Substitutions in a nanobody against a CheY-like receiver domain

The target was a bacterial CheY chemotaxis protein or CheY-like receiver domain: MKKKLNCILLVDDDDDCNFFHKRLFKQMDCVEKVEIATDGQEALDFLISTNDGKHPQPQIILLDINMPVMNGWEFLDEYEKLEASQKAEILLVMLTTSLNPDDRERAKSHSSVGYFQNKLLQEEQFLELLKVHFPDYF

The starting binder was a nanobody, numbered here sequentially along its chain: ELQLVESGGGLVQAGGSLTVSCAASGFTFDGEVMHWSRQAPGKERELVATIYKNGSTRYADTVKGRFTISRDNAKNTLYLQMNSLKPEDTAMYYCARIDPFEPFGIYWGQGTQVTVSG

Co-folded model of the target and the binder:
């Protein structure tokens, strides 16, 4: 990549998963900063926060659906209410098992969700998504 | 079974126009990200044009202002309208889609050859 992303937000309470993804992104040299939120409320607080009148606006969010406090579905409901300046370019929902048909239909109703991927990310798969969504960075 | 089949390639004179098409079978377009890529002899495959879930589009700098990506959901068909063609546009053109629910991501067609003479 000739240019790095500024920020990826991981929304996941699993320390091992967060360690794996941080290591993957460092190996790929694809992003300047990885932020972690361990529940949906912490993620929302980060997204709505301001520094010098600007939101952090991570370019990518990786969201685990099965979290304590505020699960990923509850997070998505609140996330869709946010302003465009508070939202990422891409939101990936990370799954440990295949979605059942009802959850697939629920997921399709959330216009802010770009992709559903098995946990953990594969480098080749993620690289292709980067090329499609951030072509000017290659 | 899921298939992407490109068509409409051929020989065209420099400065001319051509539309290539990609017909999908085995699925209905439903907000998937789709794109056209091309591969010239001895070169790596490059992304040419993308249409995103919300209908927005993006183009490689080498084709901006000349190429237009569009889709017709009723016909399950993706299009690439190519105007002001140059010899350097000569390549095999591939249609692709990113399935939001598959772990491998991107699925390719077989390609259609576009040759620009002059």
């Amino acid at each position: 990549m000739k240019k790095k992303l500024n920020c990826i937000l991981l929304v996941d309470d699993d320390d091992d998963c967060n360690f794996f993804h941080k290591r993957l992104f460092k190996q790929m040299d694809c992003v300047e900063k990885v932020e972690i939120a361990t529940d949906g409320q912490e993620a929302l607080d980060f997204l709505i926060s301001t520094n010098d009148g600007k939101h952090p606006q991570p370019q990518i969010i990786l969201l685990d659906i099965n979290m304590p406090v505020m699960n990923g579905w509850e997070f998505l409901d609140e996330y869709e209410k946010l302003e465009a300046s508070q939202k990422a370019e891409i939101l990936l929902v990370m799954l440990t098992t295949s979605l059942n048909p009802d959850d697939r239909e629920r997921a399709k109703s959330h216009s802010s969700v770009g992709y559903f991927q098995n946990k953990l990310l594969q480098e080749e798969q993620f690289l292709e998504l980067l090329k499609v969504h951030f072509p000017d960075y290659f | 079974e899921l298939q992407l089949v490109e068509s409409g390639g051929g020989l065209v004179q420099a400065g001319g126009s051509l539309t290539v098409s990609c017909a999908a079978s085995g699925f209905t377009f439903d907000g998937e990200v789709m794109h056209w890529s091309r591969q010239a002899p001895g070169k790596e495959r490059e992304l040419v044009a993308t249409i995103y879930k919300n209908g927005s589009t993006r183009y490689a700098d080498t084709v901006k202002g000349r190429f237009t990506i569009s889709r017709d959901n009723a016909k399950n068909t993706l299009y690439l309208q190519m105007n002001s063609l140059k010899p350097e546009d000569t390549a095999m053109y591939y249609c692709a889609r990113i399935d939001p629910f598959e772990p491998f991501g991107i699925y390719w067609g077989q390609g259609t050859q576009v040759t620009v003479s002059g």

Every structure and binding outcome below is a prediction from modeling the interface, not a measurement.

The first mutant changed V to I at position 33, in the binder's CDR1, where valine only grazed the target's Y115, V132 and H133. Predicted binding was improved, and this became the working design. Isoleucine touched those residues just as lightly, but the binder's L47 gained packing on target V132, while its Y52, K53 and I98 lost contacts. These shifts did not clearly explain the gain.

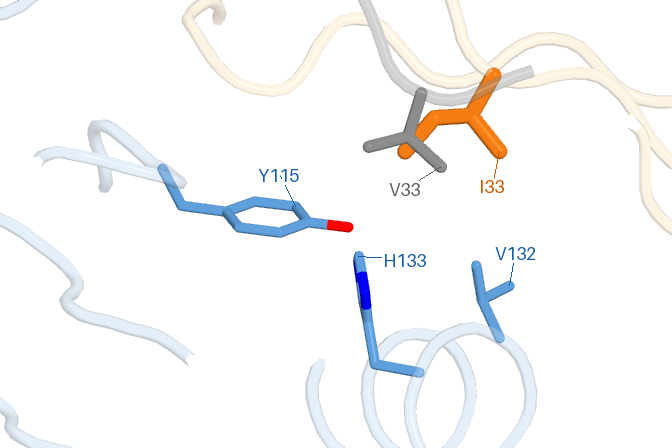
V to I at position 33, with the old side chain gray, the new one orange, and target Y115, V132 and H133 blue. In every panel, a dashed line is a polar contact in that particular model; the discussion ignores those that don't recur across predictions.

The next mutant combined R to K at position 58, in CDR2, with P to E at position 100, in CDR3. R58 had rested on target P135, while P100 lay against target Y115 and shared a backbone hydrogen bond with F116. Computed binding went up, and both substitutions were kept. The new residues preserved those contacts, and the E100 backbone added a hydrogen bond to target Q117. Freeing the backbone from proline's ring may have helped, but neither substitution could be credited alone.

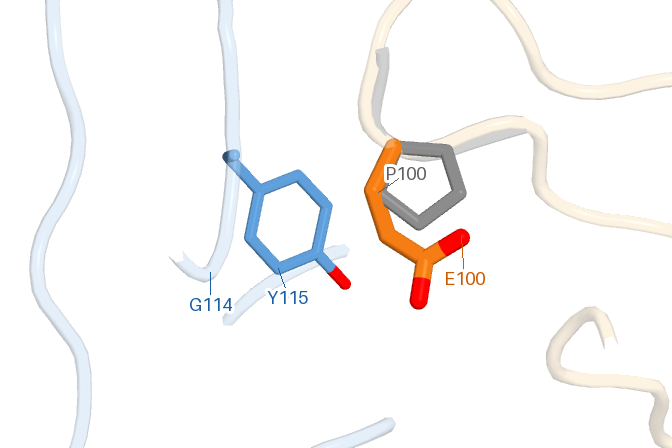
P to E at position 100, beside target G114 and Y115.

E to H at position 100 then replaced the glutamate that engaged target Y115, F116 and Q117. This mutant scored far below the working design and could not be placed reliably on the target. A bulky polar ring close to the backbone may have disturbed the pairing with the target's strand.

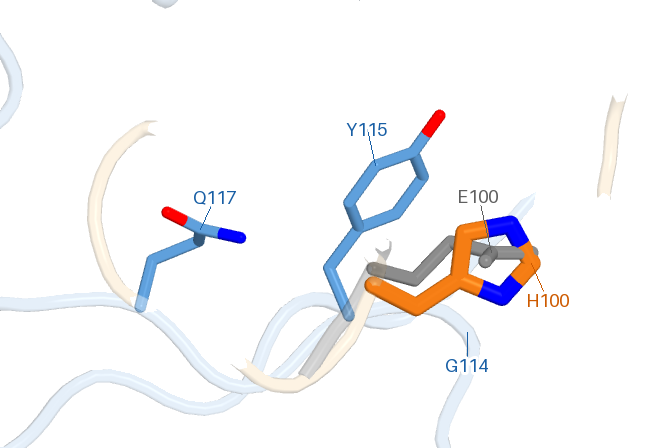
E to H at position 100, with target G114, Y115 and Q117.

Further along CDR3, P to L at position 103 came with F to Q at position 104. The proline had touched target N118, and the phenylalanine Q122 and Q125. Predicted binding was much weaker, and no dependable bound arrangement emerged. Losing either the loop's stiffness or its aromatic packing could have been responsible.

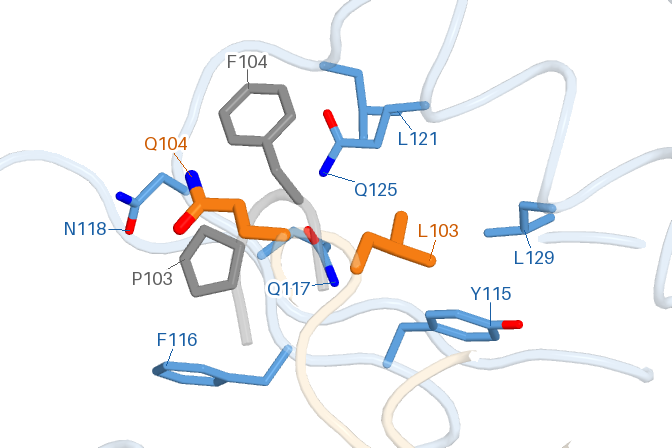
P to L at position 103 and F to Q at position 104, overlaid on the earlier design's pose near target N118, L121 and Q125.

F to Y at position 101 added a hydroxyl to a CDR3 ring nestled among target R104, A107, K108, V113 and F116. Computed binding went down sharply. Tyrosine still met R104, K108 and F116 but lost A107, V113 and the backbone hydrogen bond to R104. The salt bridge from binder D99 to target R104 also disappeared, as did the hydrogen bond from binder H35 to target E128. The nonpolar part of this pocket probably accommodated a hydroxyl poorly.

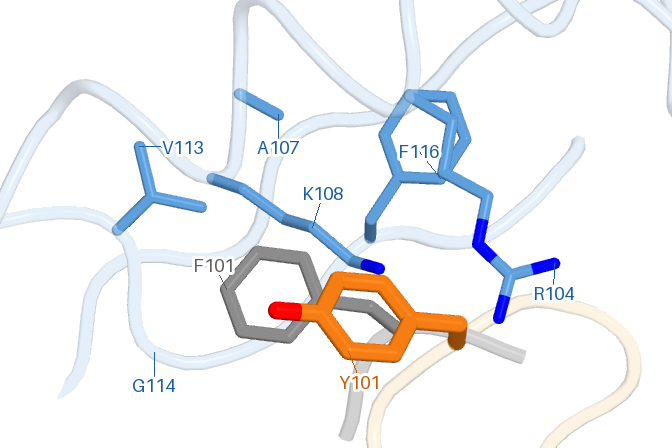
F to Y at position 101, among target R104, A107, K108, V113 and F116.

In the same pocket, F to N at position 101 exchanged the ring for a small amide. Predicted binding was greatly reduced, and the binder's placement became uncertain. Together with the tyrosine result, this suggested a need for a large, wholly nonpolar side chain.

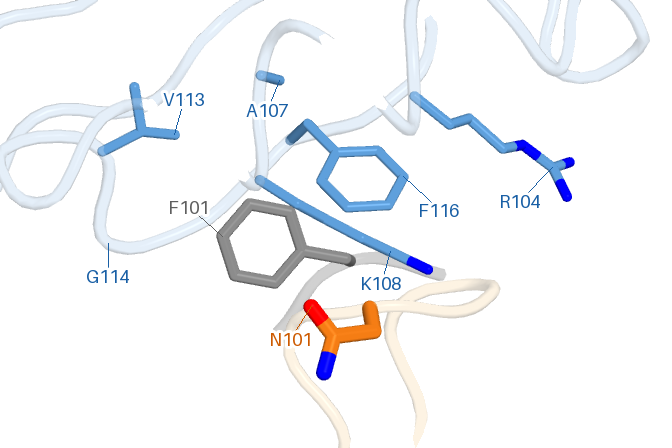
F to N at position 101, among target R104, A107, K108, V113 and F116.

Back in CDR1, I to Y at position 33 replaced an isoleucine that by now packed against target V132. The mutant scored far below the working design. Tyrosine leaned on target Y115 and H133 instead, binder K58 gained a hydrogen bond to the H133 backbone, and binder F104 lost target Q122. The ring may have been too large for the space, nudging the rest of the interface.

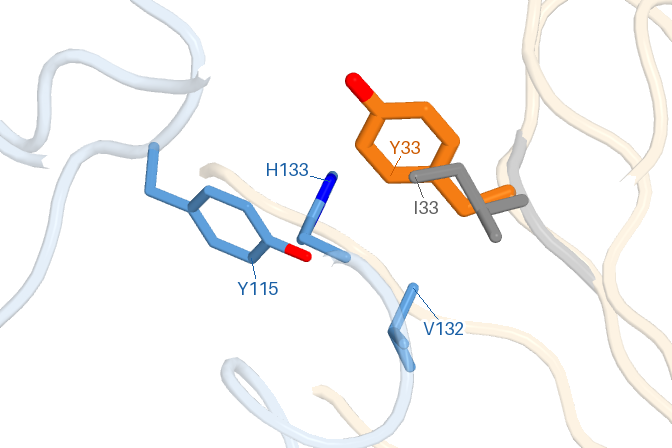
I to Y at position 33, facing target Y115, V132 and H133.

F to Q at position 104 was next made alone, removing the ring that lay on target Q122 and Q125. Predicted binding was much weaker. Glutamine held no lasting contact with the target, so this substitution was costly even with P103 intact. A broad, flat ring probably covered the target's glutamines better than a flexible amide could.

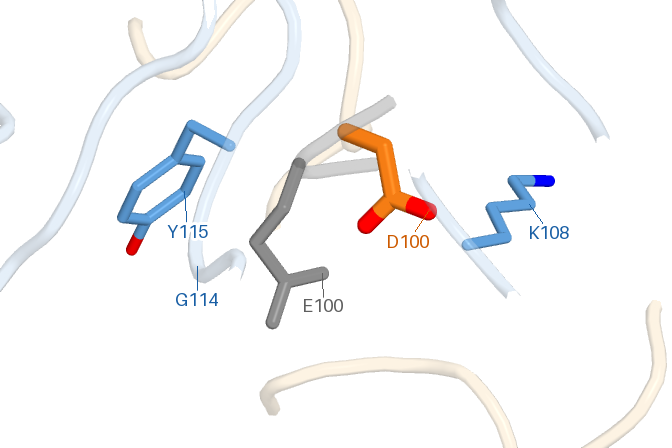
E to D at position 100, near target K108, G114 and Y115.



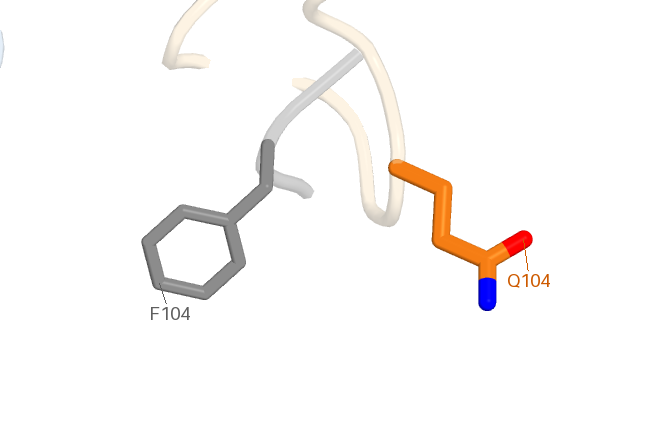
F to Q at position 104, with the old binder overlaid on the new pose and no target residue near enough to draw.

Just before that mutant, E to D at position 100 had shortened the residue lying along target Y115, F116 and Q117. Computed binding went down steeply, leaving no trustworthy model of the complex. Negative charge alone was evidently insufficient. Aspartate, like histidine, holds its polar group near the backbone, where proline and glutamate may have offered Y115 more hydrocarbon.

Another mutant paired I to N at position 33 with I to T at position 106, in CDR3. These isoleucines had touched target V132 and E128, respectively. Predicted binding was greatly reduced, with no well-defined docking. Both substitutions traded nonpolar surface for polar groups, a plausible cost, though their effects could not be separated.

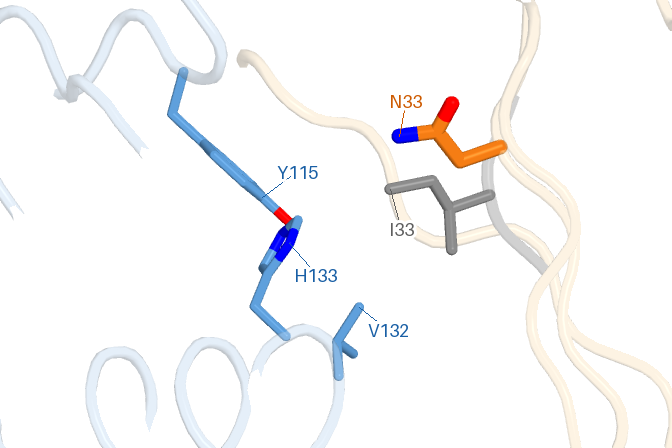
I to N at position 33, with target Y115, V132 and H133.

P to T at position 103 and F to L at position 104 revisited the residues resting on target N118, Q122 and Q125. The pair scored far below the working design, and its position on the target was unresolved. Keeping position 104 hydrophobic was not enough here, perhaps because the loop also relied on proline's rigidity or the ring's shape.

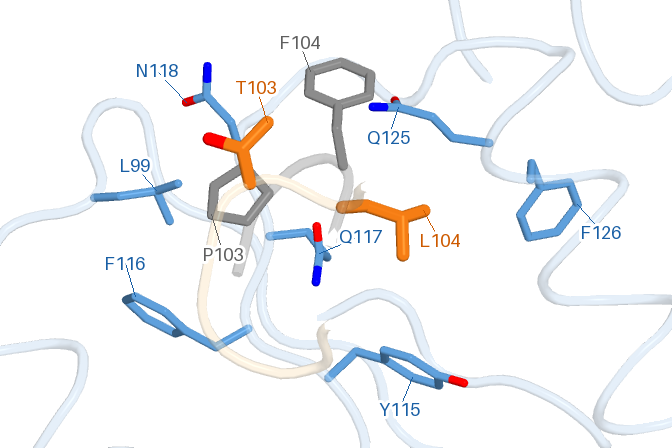
P to T at position 103 and F to L at position 104, near target L99, N118 and Q125.

K to Y at position 58 put a ring where lysine had met target P135. Predicted binding was stronger, and the substitution joined the working design. Tyrosine stayed on P135, binder I98 regained target Y115, and binder L47 left target K131 and V132. Aromatic rings often stack well on proline, which may explain the advantage over a flexible, charged chain.

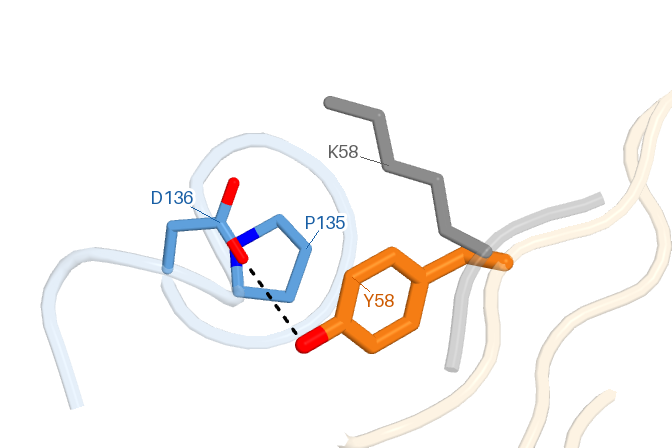
K to Y at position 58, beside target P135 and D136.

G to T at position 105 added a side chain to a CDR3 residue that had no persistent target contact. Computed binding went down markedly. Threonine found no steady partner either, and although binder F104 gained target E128, binder F101 lost target A107 and V113. Glycine may have allowed a loop shape that seated F101 fully.

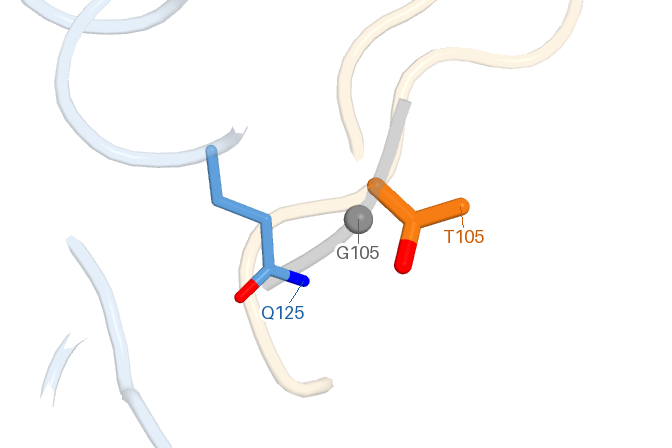
G to T at position 105, near target Q125.

E to R at position 100 reversed the charge of a residue then touching target Y115 and pairing with the F116 backbone. Predicted binding was reduced. Arginine nevertheless kept both contacts, packed against target G114, and added hydrogen bonds to G114 and Q117, so the contacts did not explain the decline. Its hydrocarbon stem probably preserved the fit, while its charge may have been unwelcome near target R104 and K108.

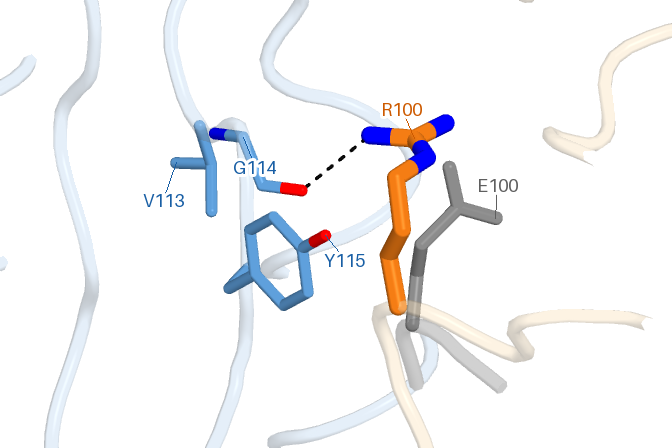
E to R at position 100, alongside target V113, G114 and Y115.

F to T at position 104 replaced the ring, now resting on target Q125, with a short branched side chain. The mutant scored below the working design. Threonine only brushed Q125, probably lacking the reach and surface of phenylalanine.

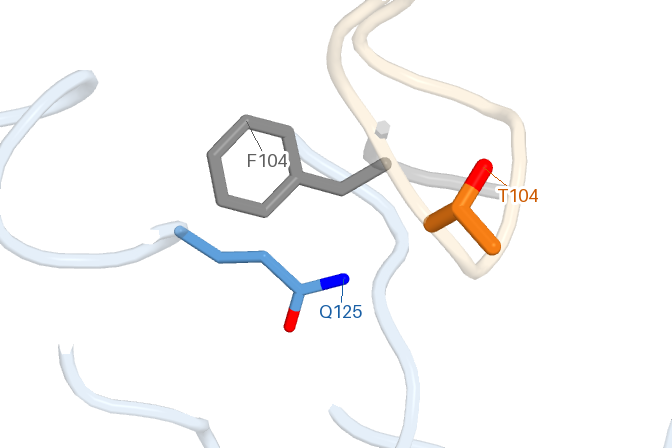
F to T at position 104, with the old binder overlaid on the new pose near target Q125.

The best design carried V to I at position 33, R to Y at position 58 (by way of K) and P to E at position 100. Its predicted binding was far stronger than the starting design's, with moderate confidence in the modeled interface. Its sequence was: ELQLVESGGGLVQAGGSLTVSCAASGFTFDGEIMHWSRQAPGKERELVATIYKNGSTYYADTVKGRFTISRDNAKNTLYLQMNSLKPEDTAMYYCARIDEFEPFGIYWGQGTQVTVSG

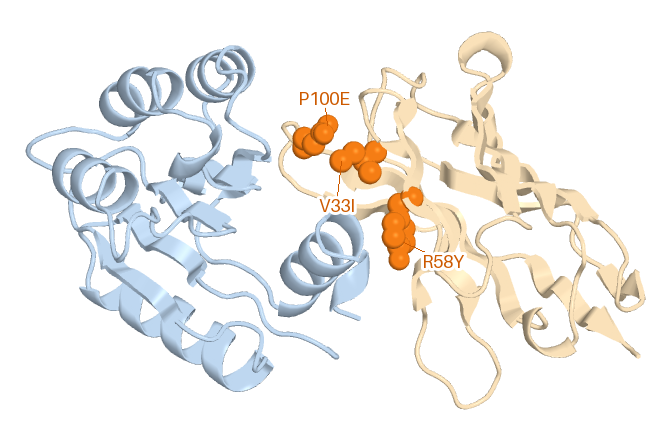
The whole final complex, with the target pale blue, the binder pale orange, and side chains that differ from the start as orange spheres.

The predictions favored an interface carried mainly by CDR3. Binder F101 filled the pocket formed by target A107, K108, V113 and F116, and binder F104 covered target Q125. Position 100 paired with the target's strand and did best as glutamate. Outside that loop, the models preferred a medium aliphatic residue at position 33 against target V132 and an aromatic one at position 58 against target P135. Binder Y52 and I98 on target V132, E102 in a salt bridge with target R104, and I106 and W108 on target E128 also made contact, though none was tested alone.

The predictions argued against polar groups at position 101, smaller or polar residues at 104, tyrosine at 33, and histidine, aspartate or arginine at 100. They also favored keeping G105 and, less certainly, P103, which probably shaped the loop that presented both phenylalanines.